The target is EACC1 (effector-associated constant component) from Streptomyces, possibly a single domain of it: MRVDVRVTAEADELRSLHNWLRADTDIRRSSSLTLQEQPPEPGQMGSLVDVIQLVTDNGWSAASFVVALAAWKRTRPQDPRIEIRRGDTVIVLTQCSDDEIDRVVRALETPAADAAPEA

The starting design is a 73-residue helical minibinder: MSRRERIKRRAEIAIRILLRALGKLSGKKRRLSKRRIRAIKKRLEEAIESDSPSEILDKDAEIRKEIEKEINR

Folding the sequences together gives this model.
């Protein structure tokens, strides 16, 4: 499964999140993390769209991933909004309440393939 | 194990990491007093008893910010 993670903050925040996730043993053992940068367009002031690509394998835990995101977000003074994209589904973490964390974990445990190819 | 229990268990890992880091601070330069470290440990141990993952994560982040300020003054 492939998941893209964005934060609505400065590029330093996404790099901070990338380092945080790489330090989590469970996430590191069950997935591949890549910090994806896009080259700036000509005439733009170094604007980059930064994404963390996460590719999961067996043993991946949605709970570990979402809790790691929620824990990181709480340490940031800017309280950045986290967007999780899987296929056409976009999931947003804002307050990271108990109900929100549970909903996001449940959503990531549900296969996305059932939602895309409807006849 | 239920989804709620898995989530709570992962939140407890954040607390355990912080408890381990506190041990390193007490063994070198005393940026924090022994009394302060003991008070922080008690707060972290109480946070683990919560059934609410968000409360556990709130306490973890709050205490990390307090420690950072005290060490960096």
């Amino acid at each position: 499964m492939r998941v893209d993670v964005r934060v609505t903050a400065e590029a330093d925040e996404l790099r901070s999140l990338h380092n945080w996730l790489r330090a989590d043993t469970d996430i590191r053992r069950s997935s591949s993390l890549t910090l994806q940068e896009q080259p700036p367009e000509p005439g733009q002031m170094g604007s980059l769209v930064d994404v963390i690509q996460l590719v999961t394998d067996n043993g991946w835990s949605a709970a570990s991933f979402v809790v790691a995101l929620a824990a990181w977000k709480r340490t940031r003074p800017q309280d950045p909004r986290i967007e999780i994209r899987r296929g056409d589904t976009v999931i947003v973490l804002t307050q990271c309440s108990d109900d929100e964390i549970d909903r996001v974990v449940r959503a990531l445990e549900t296969p996305a393939a059932d939602a895309a190819p409807e006849a | 194990m239920s989804r709620r229990e898995r989530i709570k268990r992962r939140a407890e890992i954040a607390i355990r990491i912080l408890l381990r880091a506190l041990g390193k601070l007490s063994g070198k330069k005393r940026r924090l007093s022994k009394r302060r470290i003991r008070a922080i440990k008690k707060r972290l141990e109480e946070a683990i008893e919560s059934d609410s993952p968000s409360e556990i994560l709130d306490k973890d982040a709050e205490i990390r910010k307090e420690i950072e300020k005290e060490i960096n003054r």

The site is mostly helical, with nonpolar side chains bordered by charges. From binder helix 1, Arg3, Arg6 and Arg10 form salt bridges with target Asp102, Glu109 and Asp26, respectively, while Ile7 rests on target Ile101 and Val105. From helix 3, Leu57 covers target Val67, Ala70, Ala71 and Arg74, and Asp58 pairs with that arginine. Binder Ser52 and Ser54 hydrogen-bond to target Asp98.

All structures and outcomes here are predictions from modelling, and none has been checked by experiment. Each trial mutates the parent, the best binder so far, and is judged against it.

## Trial 1: positions 47 and 56

Ala47Leu + Ile56Val is predicted to destabilize the complex severely. Neither original residue, in helix 2 or helix 3, holds a steady contact with the target, yet the variant cannot be placed with confidence. Interface contacts do not explain this, though the size changes might disturb the binder's own packing. The starting design remains the parent.

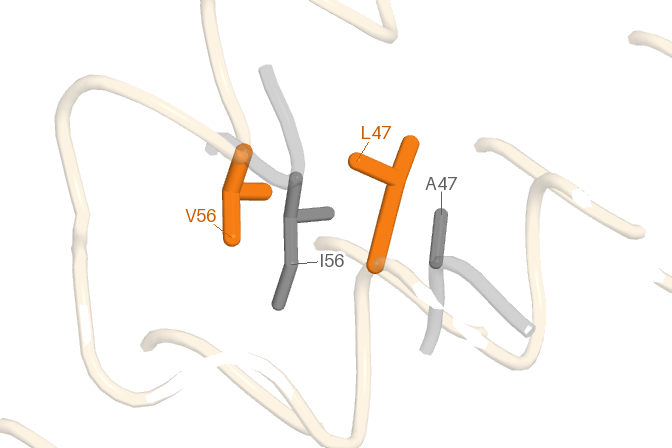
Ala47Leu + Ile56Val on the parent's pose, with old side chains gray and new ones orange; target residues, blue in the close-ups, are too distant to appear here. These views use one predicted model apiece and draw its polar contacts as dashes; a bond that most other predictions lack is treated as absent in the text.

## Trial 2: positions 52 and 57

With Ser52His + Leu57Tyr, computed binding goes down sharply. No reliable pose emerges, and the pair is dropped. In the parent, loop residue Ser52 hydrogen-bonds to target Asp98, and Leu57 lies on the patch around target Val67 and Ala71. Histidine may not reproduce the short serine's geometry, and tyrosine brings bulk and a hydroxyl to a largely nonpolar surface.

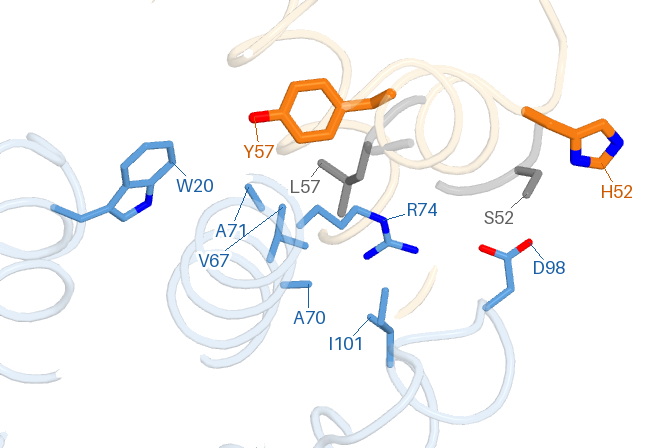
Ser52His + Leu57Tyr on the parent's pose, near target Val67, Ala71, Arg74 and Asp98.

## Trial 3: positions 53 and 64

Pro53Ala + Arg64Lys gives a predicted loss and is set aside. In the parent, these helix 3 residues only graze target Asp98 and Thr75, respectively. Their replacements make no steady contact, and the binder adopts a different pose. Such faint contacts hardly account for the shift, which cannot be assigned to either mutation.

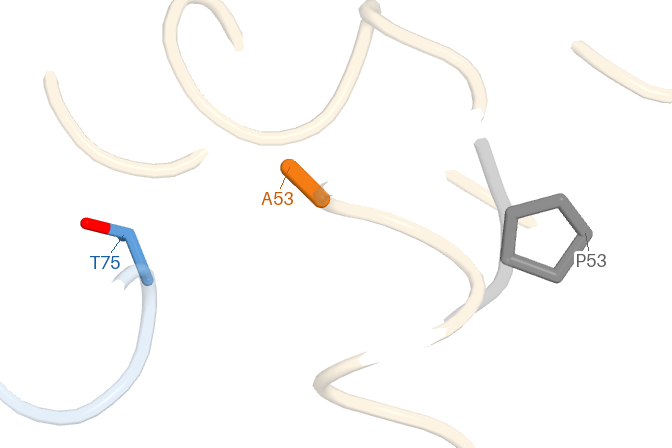
Pro53Ala near target Thr75, with the parent laid onto the variant's pose.

## Trial 4: positions 10 and 57

Predicted affinity decreases steeply with Arg10Gln + Leu57Tyr. The variant's placement is uncertain, and the parent stands. Binder Arg10 pairs with target Asp26, hydrogen-bonds to Ser64 and leans on Ser64 and Val67. Neutral glutamine cannot form the salt bridge, but Tyr57 also appeared in trial 2 and could explain the loss by itself.

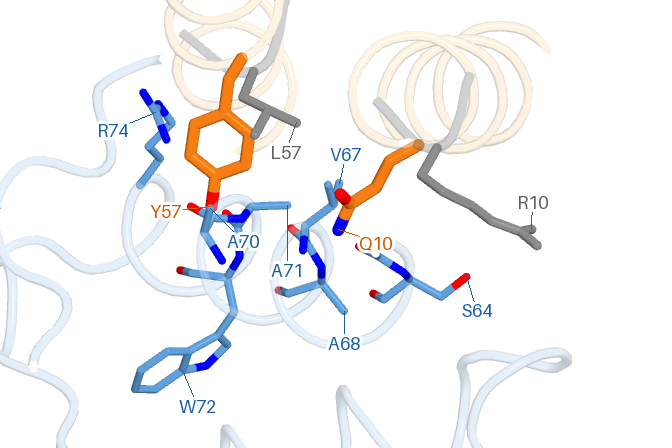
Arg10Gln + Leu57Tyr on the parent's pose, near target Ser64, Val67, Ala71 and Arg74.

## Trial 5: positions 4 and 57

Arg4Asn + Leu57Val is expected to hurt badly. It yields no dependable pose and is discarded. Binder Arg4 has no steady target contact, so suspicion falls on Val57, which stays nonpolar but may be too short to span target Val67, Ala71 and Arg74. Both new residues also form helices less readily than those they replace.

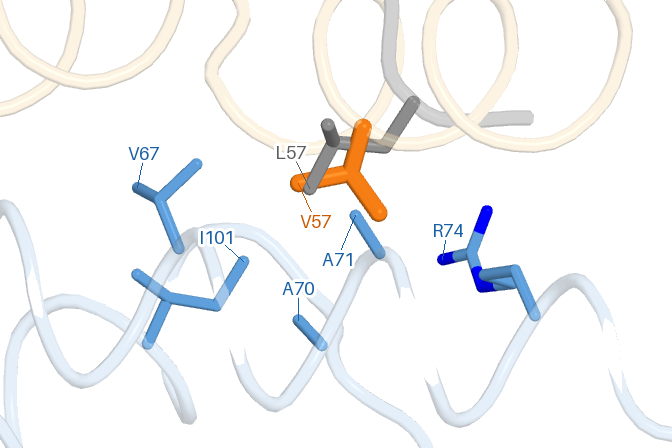
Leu57Val beside target Val67, Ala70, Ala71, Arg74 and Ile101.

## Trial 6: positions 54 and 57

A large predicted loss follows Ser54His + Leu57Tyr. Again the binder has no convincing placement, and the parent is kept. Its Ser54 nestles against target Ser97 and hydrogen-bonds to Asp98 through both backbone and side chain, a close approach that an imidazole ring could obstruct. With Tyr57 present too, the histidine's share is unknown.

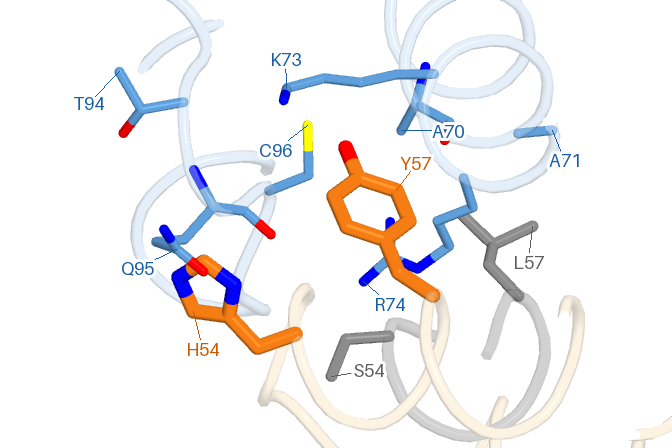
Ser54His + Leu57Tyr on the parent's pose, near target Ala71, Lys73, Arg74 and Cys96.

## Trial 7: positions 7 and 58

Ile7Ser + Asp58Arg is predicted to destabilize the complex greatly. It leaves no trustworthy pose and is not retained. Serine removes most of the hydrocarbon that binder Ile7 lays on target Ile101 and Val105. Arginine at 58 replaces the salt-bridge partner of target Arg74 with a like charge. Either could be enough.

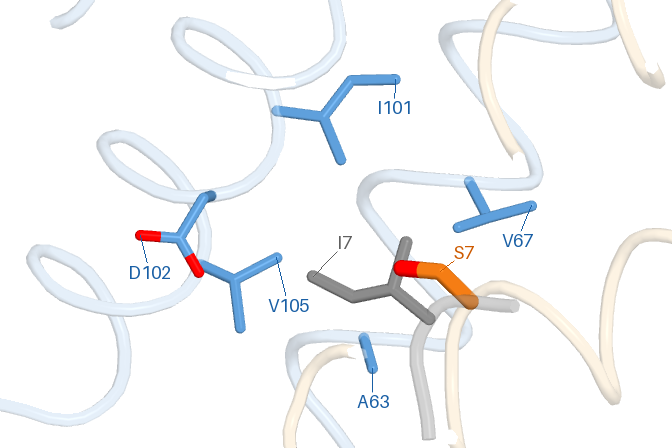
Ile7Ser on the parent's pose, facing target Ile101, Asp102 and Val105.

## Trial 8: positions 3 and 10

Computed binding goes far down with Arg3Lys + Arg10Met. The pose is unresolved, and the parent stays. Its Arg3 pairs with target Asp102 and lies along Val105 and Arg106, despite the latter's like charge. Lysine keeps the positive charge at position 3, whereas methionine at 10 offers a long nonpolar chain with no charge for target Asp26.

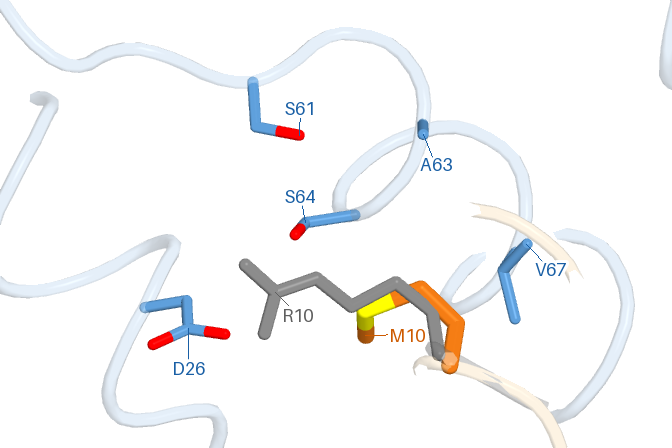
Arg10Met on the parent's pose, near target Asp26, Ser64 and Val67.

## Trial 9: positions 3 and 10 again

For Arg3Lys + Arg10Lys, predicted affinity decreases, though less drastically. Binder Lys10 preserves the bonds to target Asp26 and Ser64 and packs against Ala63, Ser64 and Val67. Lys3 exchanges target Asp102 for Glu109 and loses the arginine's packing while staying near Arg106, which may explain the deficit.

Only position 10 differs from trial 8, so lysine outperforms methionine in this background, plausibly through its charge. The parent keeps both arginines.

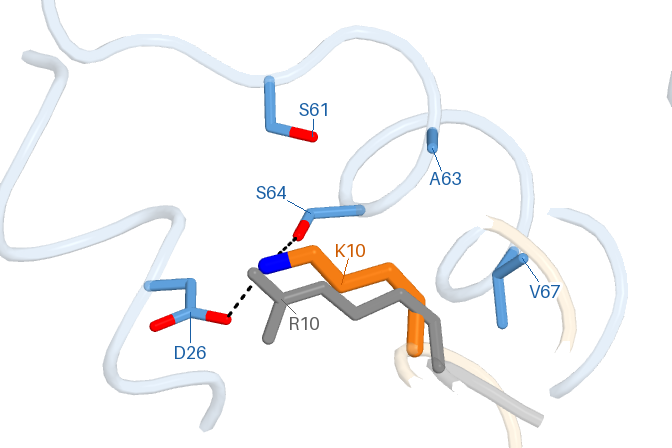
Arg10Lys with target Asp26, Ala63, Ser64 and Val67.

## Trial 10: positions 48 and 54

Ile48Leu + Ser54Ala brings a heavy predicted loss. No pose is well supported, and the pair is abandoned. Binder Ile48, in helix 2, makes no steady target contact, while Ala54 lacks the hydroxyl that bonds to target Asp98. Alongside trial 6, this suggests that position 54 needs to be both small and polar, although neither trial changes it alone.

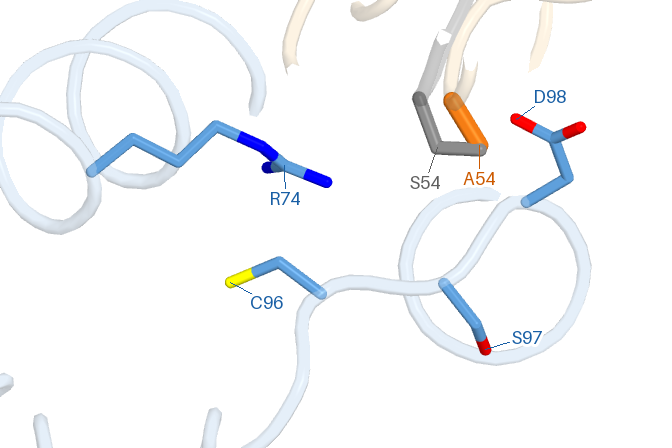
Ser54Ala on the parent's pose, near target Arg74, Ser97 and Asp98.

## Trial 11: positions 17 and 65

Ile17Arg + Lys65Trp is predicted to stabilize the complex. Where Ile17 had no steady partner, Arg17 reaches from helix 1 to form salt bridges with target Asp24 and Asp26. Binder Arg3 and Ile7 also gain packing against target Asp102.

Trp65 gives up the lysine's hydrogen bond to the target Arg74 backbone and its contact with Thr75, with nothing steady in return. The new charge pairing is therefore the likelier source of the gain. Both mutations enter the parent.

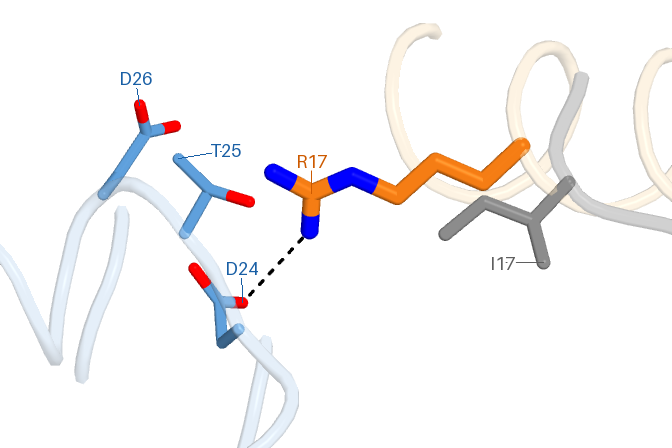
Ile17Arg beside target Asp24, Thr25 and Asp26.

## Trial 12: positions 14 and 40

Computed binding goes up with Ala14Gln + Ile40Leu. Gln14 extends from helix 1 to touch target Ala71, which the alanine did not steadily reach. Position 40, in helix 2, has no steady target contact with either side chain. The added packing may be responsible, but an effect of Leu40 within the binder cannot be excluded. This variant becomes the parent.

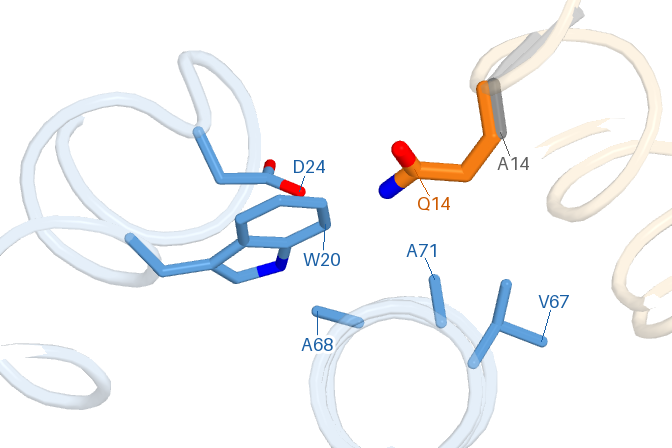
Ala14Gln among target Trp20, Asp24, Val67, Ala68 and Ala71.

## Trial 13: positions 60 and 65

Asp60Phe + Trp65Met is expected to help. Binder Asp60 only brushed target Ala71, whereas Phe60 settles against both Ala71 and Trp20, replacing a carboxylate with a ring suited to these nonpolar neighbours. Flexible Met65 recovers the contact with target Thr75 that tryptophan lacked.

Binder Gln14 loses its contact with target Ala71, and Leu57 its contact with Ala70, but the new packing apparently outweighs this. Both mutations are carried forward.

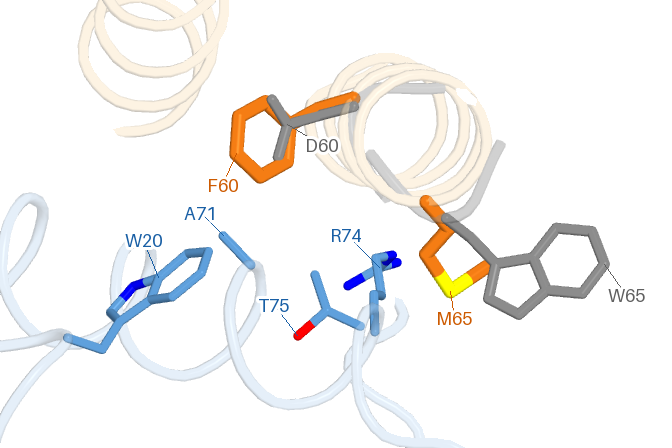
Asp60Phe + Trp65Met with target Trp20, Ala71, Arg74 and Thr75.

## Trial 14: positions 10 and 53

Arg10Ala + Pro53Ala leaves predicted affinity about the same. Ala10 still touches target Val67 but gives up Asp26, Ala63 and Ser64. Ala53, which unlike proline has a backbone NH, gains a backbone hydrogen bond to target Asp98, while binder Ser54 loses one that the parent makes to target Arg74.

The new bond may offset the losses, or Arg10 may matter less now that Arg17 also engages target Asp26. Either way, the earlier losses do not make Arg10 or Pro53 indispensable. The parent is unchanged.

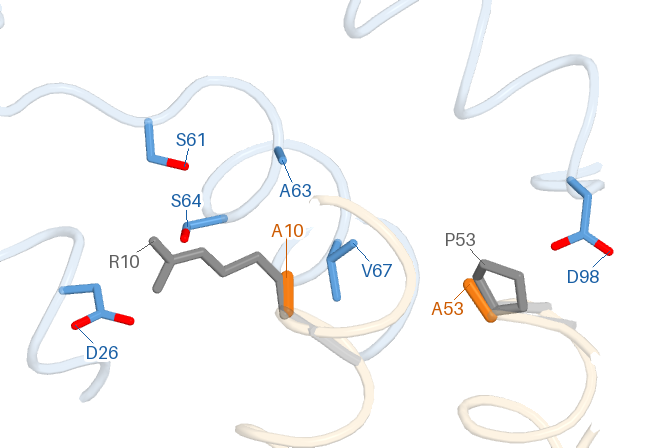
Arg10Ala + Pro53Ala with target Asp26, Ser64, Val67 and Asp98.

## Trial 15: positions 17 and 60

Predicted affinity decreases with Arg17Gln + Phe60Met. Neutral Gln17 forfeits the salt bridges to target Asp24 and Asp26, and Met60 keeps target Ala71 but misses Trp20. Binder Gln14 and Leu57 regain their contacts with target Ala71 and Ala70, apparently too little to compensate. The result fits a role for the charge, the ring or both, and the parent retains them.

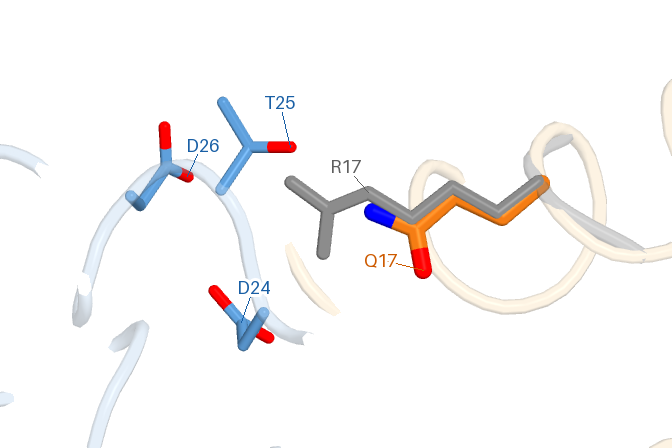
Arg17Gln near target Asp24, Thr25 and Asp26.

## Trial 16: positions 4 and 57

Arg4Tyr + Leu57Phe is predicted to destabilize the complex. Tyr4 loses the arginine's marginal contact with target Asp102. Phe57 keeps the leucine's partners and adds target Ala70, while binder Gln14 picks up Val67, Ala68 and Ala71.

However, binder Arg17 loses target Asp26, Phe60 loses Trp20, and Ser54 loses its backbone bond to Arg74. The larger ring may nudge the binder out of register, so that local packing comes at the expense of contacts elsewhere. The pair is not adopted.

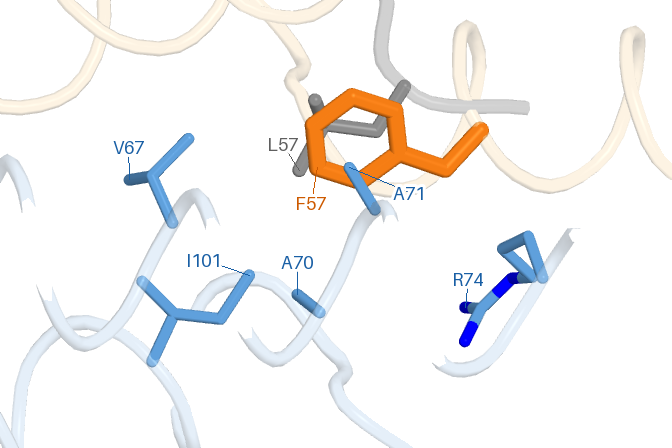
Leu57Phe against target Val67, Ala70, Ala71, Arg74 and Ile101.

## The resulting design

The best design is the variant from trial 13: MSRRERIKRRAEIQIRRLLRALGKLSGKKRRLSKRRIRALKKRLEEAIESDSPSEILDKFAEIRMEIEKEINR

It differs from the start by Ala14Gln + Ile17Arg + Ile40Leu + Asp60Phe + Lys65Met, a large predicted gain overall, and its interface is modelled with confidence. In this model, binder Gln14 hydrogen-bonds to target Asp24, and Arg64 joins Phe60 against target Trp20.

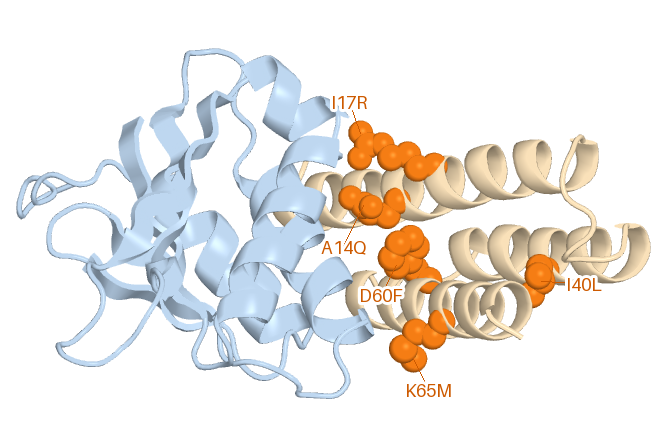
The final complex, with the target pale blue, the binder pale orange and side chains that differ from the start as orange spheres.

## What the target wants

The predictions favor positive charges along binder helix 1: Arg3 for target Asp102, Arg6 for Glu109, and Arg17 for Asp24 and Asp26. Arg10 also serves Asp26, though it appears replaceable in the later design. Ile7 supplies nonpolar cover for target Ile101 and Val105, and Gln14 a polar partner for Asp24.

Around helix 3, they favor small hydroxyl side chains at 52 and 54 for target Asp98, leucine at 57 for the Val67 and Ala71 patch, an acid at 58 for Arg74, an aromatic ring at 60 for Trp20, and methionine at 65 for Thr75.

They argue against resizing Leu57, replacing the serines, making position 7 polar, reversing the charge at 58 or neutralizing 17. Even conservative mutations away from the interface can accompany large predicted losses. Because every trial pairs mutations, these preferences are inferences, best supported where several variants agree, as at position 57.